Scientist: How does a nanobody grip a site that mixes acidic loops with greasy helical surfaces, where burying a polar group means replacing the water around it? The target is the Clp protease adapter ClpS from a Caldilineaceae bacterium.

Target sequence: MVERMDVETFLSVAMNQDDPAAAVTVPGPDIATADPEVVTDRPPADVTAPLYKVLIHNDDVTPLDYVIRILRRIFMLSQELAEHVAETAHNEEVAIVVIRPRPEAEKLVGAARLQSRADGYPLTFSLEPDE

Starting nanobody: QVQLVESGGGLVQAGGSLRLSCAASGFTGGGYIGYWYRQAPGKEREWVAAITSGDGFTRYADSVKGRFTISRDNAKNTVYLQMNSLKPEDTAVYYCNVKRLSFSRKTQDYWGQGTQVTVSA

The two are predicted to dock like this:
């Protein structure tokens, strides 16, 4: 029988499966519970503090569903936003994942790189000032 | 380096059963489609069964429906083919195939070297 879903369609269905048992080893900051009214007893945030774009780079090796899992689990993106970021990187070779102060951006990239290398993938992230 | 290794083939009498395994090494989790194909001597390779890794959706060639069952164990990156009520017509080299998409939408297509199944009358 030759009537079958093509590979891209079939994998798209498979990639909608969430694996709740696959915990990300280093979650990002608690962004999902972040309150837009963040109240702190610290001095007001330095409004001149530089922000950095976290960029994700396309490659031919890292599985697409793995990329989306990293974006969701480490960068706390929604499924829809993770798919959009992955699509942008596919079309433009690079996409902005998040924009954060440098220490947070470095922590997120470090966690994502550590996990992807442990899983055997060359997934690449970089930082760029957000001007 | 992804490698697929089939096992479980052999010689069996008609009416018997075999379970084929396809273990992936160098393959971390994620969405994929697992396939079994077979090729009898002098014939074209033909599709036998498919399974999606996520929801376990299965499809079968008409010639094996009701006799063969494809399954997977995602923790072990292994796809199985349980073959029951074997017939001499099932004699073939059985190949495991796994497909998935890369970040760049390139199809990653992996094949095993095959395992011989021989069903004697």
């Amino acid at each position: 029988m030759v009537e079958r879903m093509d590979v891209e369609t079939f994998l798209s269905v498979a990639m909608n499966q969430d694996d709740p048992a696959a915990a990300v080893t280093v979650p990002g900051p608690d962004i999902a519970t972040a309150d837009p009214e963040v109240v702190t007893d610290r001095p007001p945030a330095d409004v001149t503090a530089p922000l950095y774009k976290v960029l994700i780079h396309n490659d031919d090796v890292t599985p697409l569903d793995y990329v989306i899992r990293i974006l969701r689990r480490i960068f706390m993106l929604s499924q829809e936003l993770a798919e959009h970021v992955a699509e942008t990187a596919h079309n433009e070779e690079v996409a902005i994942v998040v924009i954060r102060p440098r220490p947070e951006a470095e922590k997120l990239v470090g966690a994502a790189r550590l996990q992807s290398r442990a899983d055997g993938y060359p997934l690449t992230f970089s930082l760029e000032p957000d001007e | 380096q992804v490698q697929l290794v089939e096992s479980g083939g052999g010689l069996v009498q008609a009416g018997g059963s075999l379970r084929l395994s396809c273990a992936a090494s160098g393959f971390t989790g994620g969405g994929y489609i697992g396939y079994w194909y077979r090729q009898a001597p002098g014939k074209e390779r033909e599709w036998v069964a498919a399974i999606t890794s996520g929801d376990g959706f299965t499809r079968y060639a008409d010639s094996v429906k009701g006799r063969f069952t494809i399954s997977r164990d995602n923790a072990k990156n292994t796809v199985y083919l349980q073959m029951n009520s074997l017939k001499p017509e099932d004699t073939a080299v059985y190949y495991c195939n796994v497909k998935r998409l890369s970040f760049s939408r390139k199809t990653q297509d992996y094949w095993g070297q095959g395992t011989q199944v021989t069903v004697s009358a």

Colleague: All structures and outcomes here are computational predictions, judged at the interface, with nothing measured. Numbering is sequential along each chain, without an antibody scheme. The nanobody's CDR3 lies along the target's Asn58 to Leu64, while CDR1 and CDR2 meet its Phe10.

Scientist: What does p.Gly54Leu/p.Arg105Ser do?

Colleague: Gly54 in CDR2 has no lasting contact. Arg105 in CDR3 rests against target Leu64 and His90 and forms a salt bridge with Glu87. The design underperforms in silico, with no reliable placement. Serine cannot replace that charge pair, a plausible cost.

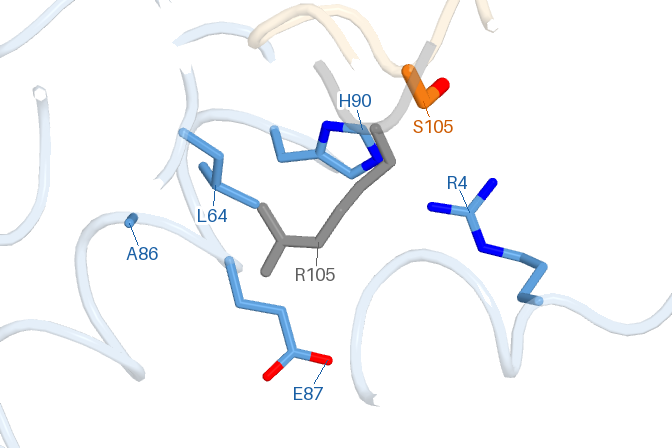
The p.Arg105Ser edit near target Leu64, Glu87 and His90, with the old side chain gray, the new one orange and target residues blue. These views use one predicted model apiece and draw its polar contacts as dashes; only those that persist from model to model count as bonds in the text.

Scientist: And p.Tyr35Phe/p.Arg105Ile?

Colleague: Tyr35 in CDR1 grazes target Val7 and Phe10, and Arg105 again gives up Glu87. Predicted affinity is lower, and the binding arrangement is uncertain. Isoleucine offers hydrocarbon but no charge, which may be insufficient here.

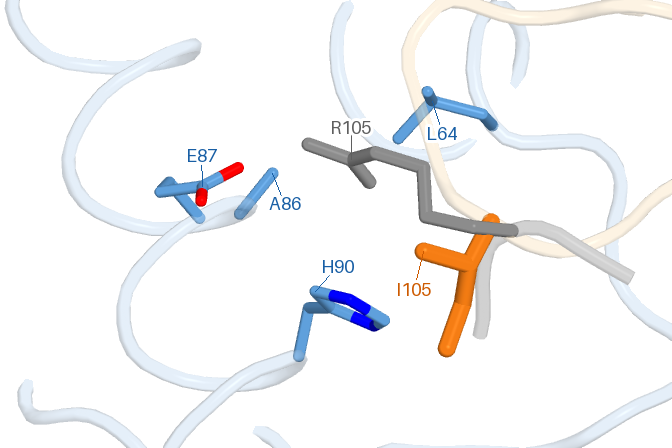
The p.Arg105Ile edit overlaid on the earlier pose, near target Leu64, Glu87 and His90.

Scientist: What about p.Arg59Lys/p.Arg100Tyr?

Colleague: Arg59 in CDR2 brushes target Glu3, and Arg100 in CDR3 leans on target Pro63. This pair is predicted to boost binding greatly and becomes the parent sequence. Lys59 reaches target Phe10, while Tyr100 covers target Val61 and Pro63 and hydrogen-bonds to Val61's backbone. As the nanobody resettles, its Phe27 meets Pro63 too, and its Gln108 releases Val61. A ring plausibly suits that nonpolar patch, though either edit could contribute.

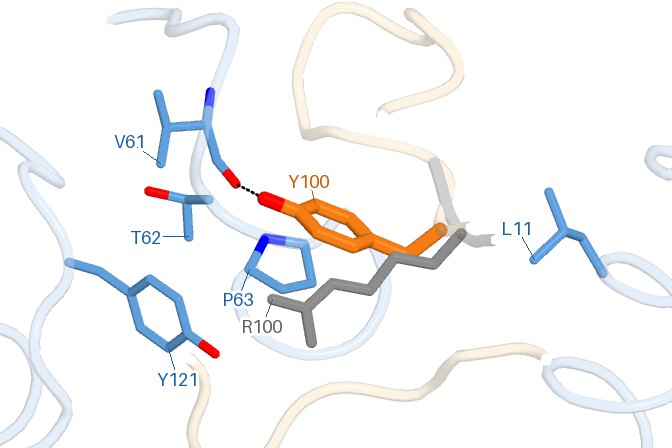
The p.Arg100Tyr edit beside target Val61, Pro63 and Tyr121.

Scientist: How does p.Tyr100Arg/p.Ser104Tyr compare?

Colleague: It removes that ring and replaces Ser104, which hydrogen-bonds with target Asn58, Asp59, Asp60 and His90, largely through backbone. Predicted affinity is far lower, and no dependable complex emerges. Besides the lost ring contacts, tyrosine may crowd a turn that fits serine closely.

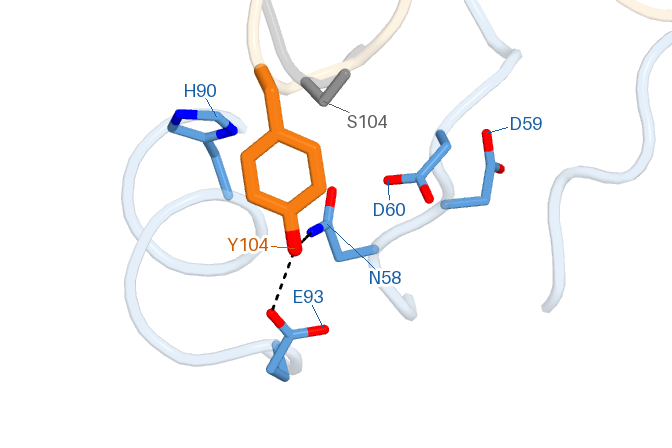
The p.Ser104Tyr edit near target Asn58, Asp59, Asp60 and His90.

Scientist: What happens with p.Ala50Trp/p.Gln108Lys?

Colleague: Ala50 in CDR2 has no persistent contact in this parent, and Gln108 in CDR3 bonds to target Asp60's backbone. The pair is predicted to diminish binding. Trp50 finds no partner, and Lys108 keeps the bond. The nanobody moves, its Ser102 losing a bond to Asp60 while its Thr28 gains one to target Asp119. That exchange doesn't clearly explain the decline.

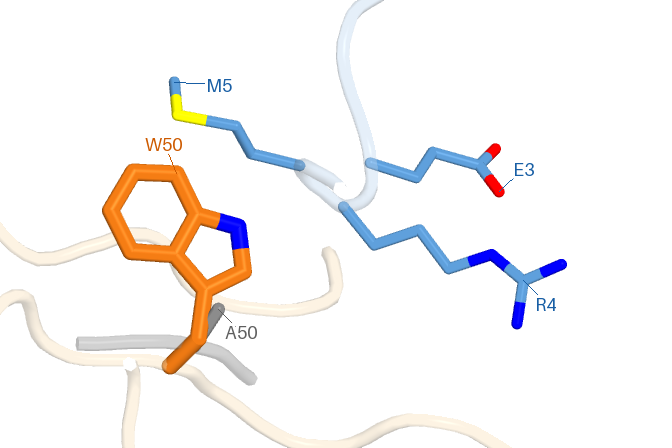
The p.Ala50Trp edit near target Glu3, Arg4 and Met5.

Scientist: And p.Leu101Phe/p.Ser104Arg?

Colleague: Leu101 in CDR3 pairs backbone to backbone with target Leu64, and Ser104 holds the acidic loop. This design underperforms in silico. Neither replacement keeps a stable contact, and the repositioned nanobody loses Arg105's bridge to target Glu87. Arginine might seem suited to aspartates, but fit probably matters more here.

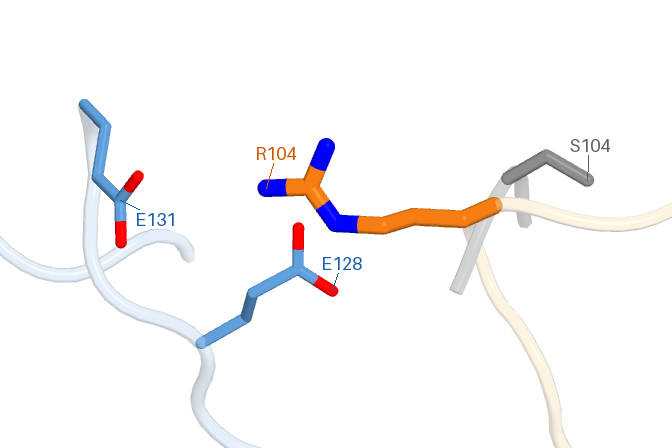
The p.Ser104Arg edit, with the old binder overlaid on the new pose, near target Glu128 and Glu131.

Scientist: What comes of p.Ser102Leu/p.Arg105Ser?

Colleague: Ser102 in CDR3 touches target Asp60 and Val61 and bonds to Asp60's backbone, while Arg105 pairs with target Glu87. Predicted affinity is much lower, with the nanobody's position unresolved. Removing polar anchors on both sides of Phe103 may destabilize the loop's fit.

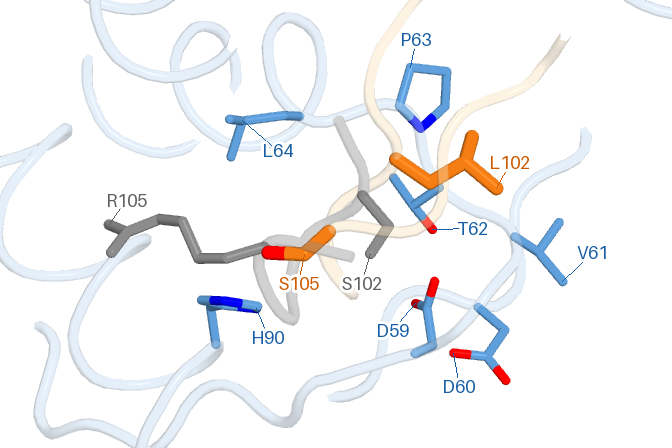
The p.Ser102Leu/p.Arg105Ser edits near target Asp60, Val61, Leu64 and His90.

Scientist: And p.Tyr100Arg/p.Ser102Leu?

Colleague: Tyr100 and Ser102 bond to the backbone of target Val61 and Asp60, respectively. Replacing them is predicted to diminish binding. Arg100 touches target Pro63 and bonds to Tyr121, and Leu102 still touches Asp60 and Val61, but both original bonds disappear. The nanobody shifts, and Ser104 loses one of its bonds to target Asp59. New contacts near the target's N-terminus apparently don't compensate.

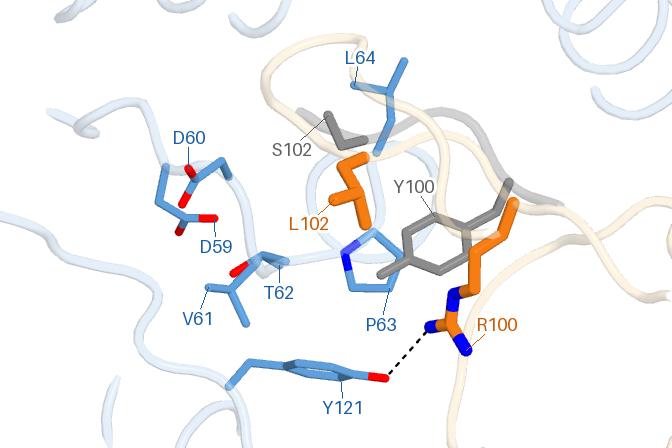
The p.Tyr100Arg/p.Ser102Leu edits beside target Asp60, Val61, Pro63 and Tyr121.

Scientist: How does p.Thr52Ser/p.Phe103Tyr fare?

Colleague: Thr52 in CDR2 touches target Phe10. Phe103 fills a target pocket lined by Ile56 through Asp59, Val67, Ala86, Ala89 and Leu123, and pairs with Thr62's backbone. The design underperforms badly in silico. Ser52 only skims Phe10. Tyr103 bonds to the backbone of target His57 and Asn58 but loses Ile56, Ala86 and Ala89 as the nanobody moves. Those bonds may not repay burying a hydroxyl.

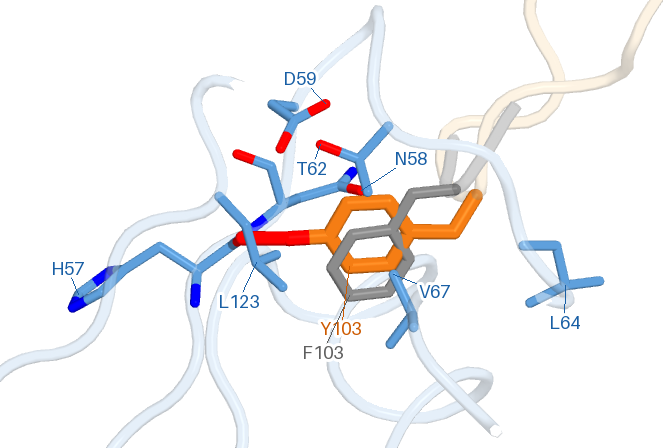
The p.Phe103Tyr edit among target His57, Asn58, Val67 and Leu123.

Scientist: What about p.Phe103Trp/p.Ser104Asp?

Colleague: These replace the pocket residue and the serine holding the target's acidic loop. Predicted affinity is far lower, with no trustworthy docking. Tryptophan may be too large, and aspartate may be repelled by target Asp59 and Asp60.

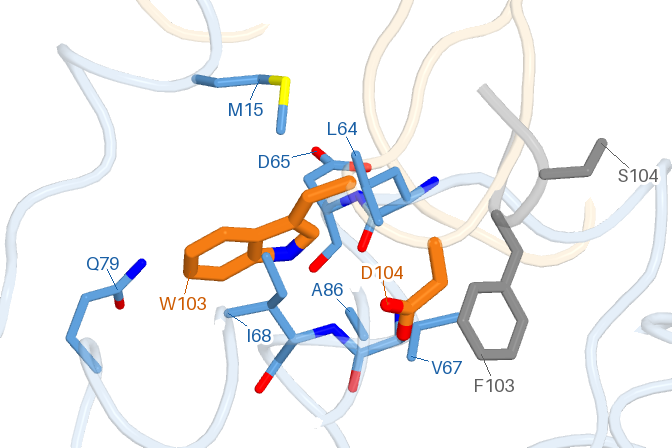
The p.Phe103Trp/p.Ser104Asp edits overlaid on the earlier pose, with target Leu64, Asp65, Val67 and Ala86.

Scientist: And p.Tyr35Gln/p.Arg105Ser?

Colleague: Tyr35 now lies against target Met5, and Arg105 still bridges to target Glu87. The pair is predicted to diminish binding. Gln35 has no regular partner, Ser105 merely grazes target His90, and the nanobody's Ile33 and Thr52 slide off target Phe10. Every design lacking Arg105 has declined, which implicates its salt bridge, though each carries another edit.

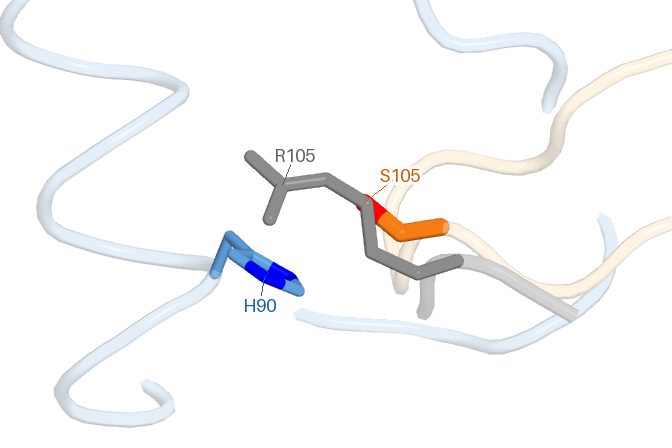
The p.Arg105Ser edit, with the old binder overlaid on the new pose, near target His90.

Scientist: What does p.Lys99Asp/p.Tyr100Pro do?

Colleague: Lys99 in CDR3 touches target Val7, and Tyr100 covers target Val61 and Pro63. Predicted affinity is essentially unchanged, so the parent sequence stays. The nanobody binds differently, with Asp99 forming a salt bridge to target Arg113 and Pro100 making no lasting contact. This says little about what the original arrangement tolerates.

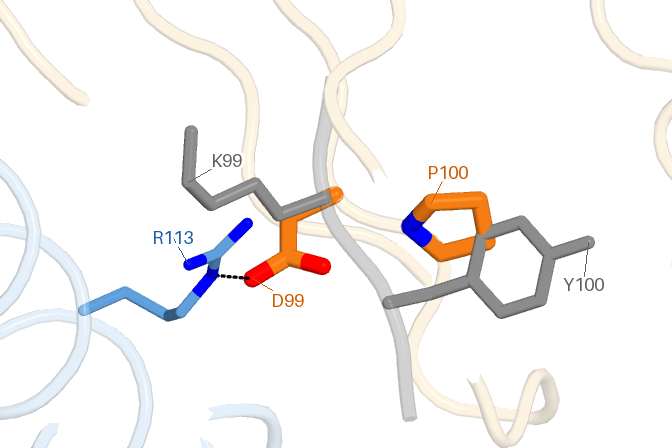
The p.Lys99Asp/p.Tyr100Pro edits, with the old binder overlaid on the new pose, near target Arg113.

Scientist: How about p.Phe57Trp/p.Leu101Phe?

Colleague: Phe57 in CDR2 rests on target Phe10, and Leu101 pairs with target Leu64's backbone. Binding is predicted to diminish sharply, and the model cannot place the nanobody reliably. Both designs with Phe101 decline, so its bulk may disturb that pairing, though Trp57 could share the blame.

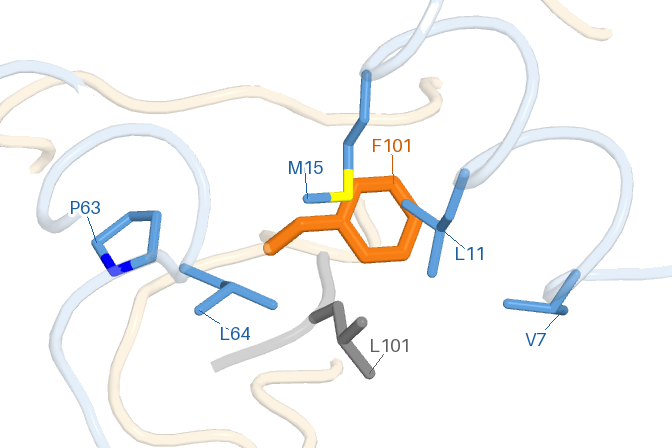
The p.Leu101Phe edit overlaid on the earlier pose, near target Val7, Leu11, Pro63 and Leu64.

Scientist: And p.Phe57Leu/p.Phe103Leu?

Colleague: The same Phe57 contact is at stake, along with Phe103's pocket. This design outperforms in silico and becomes the parent sequence. Leu57 just brushes target Met15. Leu103 touches target Asn58, Val67 and Ala86 and keeps the backbone pairing with Thr62. The nanobody readjusts: Thr52 leaves target Phe10, Tyr35 and framework Trp47 meet target Pro20, and Lys59 bonds to target Met15's backbone. The pocket apparently accepts a smaller hydrophobe, but the gain could arise elsewhere.

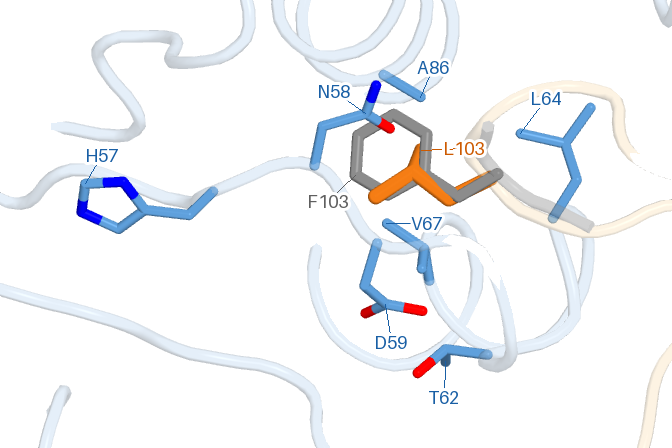
The p.Phe103Leu edit, with the old binder overlaid on the new pose, among target Asn58, Thr62, Val67 and Ala86.

Scientist: What happens with p.Leu57Ile/p.Ser104Thr?

Colleague: Leu57 has only that light contact, while Ser104 retains its hydrogen-bond network. The design underperforms severely in silico, yielding no convincing complex. Threonine keeps the hydroxyl, but its branch may strain the turn. That fits the other Ser104 replacements, although none is tested alone.

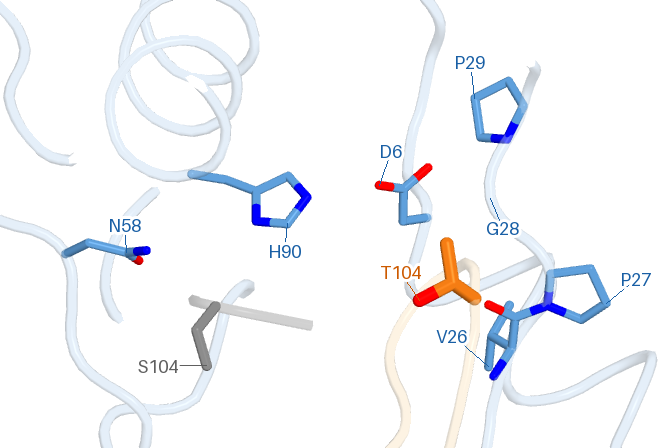
The p.Ser104Thr edit overlaid on the earlier pose, with target Asp6, Pro27, Asn58 and His90.

Scientist: And p.Tyr35Asp/p.Tyr100Trp?

Colleague: Tyr35 touches target Pro20 and Ala21 and bonds to Pro20's backbone. Tyr100 touches target Pro63 and bonds to Val61's backbone. Predicted affinity is higher, making this the parent sequence. Asp35 has no stable contact, while Trp100 keeps the bond and spans target Pro63 and Tyr121. With a small rearrangement, the nanobody's Phe27 meets Tyr121 and its Thr28 pairs with target Asp119's backbone, while contacts with target Leu11, Met15 and Pro20 fall away. The broader ring plausibly helps, though Asp35 may also favor the move.

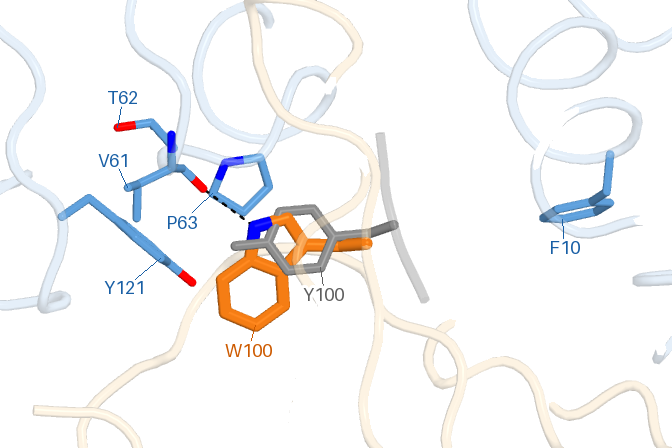
The p.Tyr100Trp edit beside target Val61, Pro63 and Tyr121.

Scientist: Which design is best overall?

Colleague: That one, carrying p.Tyr35Asp/p.Phe57Leu/p.Arg59Lys/p.Arg100Trp/p.Phe103Leu. Its predicted affinity is far higher than the starting nanobody's, and its interface is confidently modelled.

Final sequence: QVQLVESGGGLVQAGGSLRLSCAASGFTGGGYIGDWYRQAPGKEREWVAAITSGDGLTKYADSVKGRFTISRDNAKNTVYLQMNSLKPEDTAVYYCNVKWLSLSRKTQDYWGQGTQVTVSA

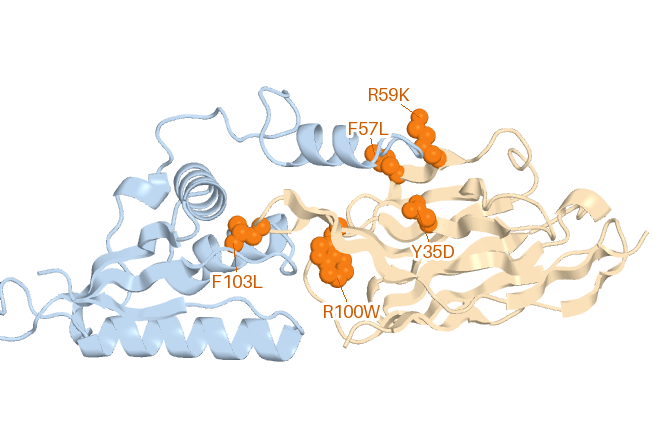
The whole final complex, with the target pale blue, the binder pale orange and side chains that differ from the start as orange spheres.

Scientist: So what does this target want?

Colleague: The predictions favor a CDR3 that follows the target's backbone from Asn58 to Leu64. On the nanobody, that means an aromatic hydrogen-bond donor at 100 over target Val61 and Pro63, leucine at 101, and small serines at 102 and 104 against the acidic loop. Position 103 suits leucine or phenylalanine in the pocket, and Arg105 supplies the charge for target Glu87. CDR1 supports these through Phe27 and Thr28 at target Tyr121 and Asp119, and Ile33 at target Phe10.

Since the edits come in pairs, individual preferences remain inferences. The predictions argue against extra bulk at 101, 102 or 104, tyrosine or tryptophan at 103, and giving up the positive charge at 105.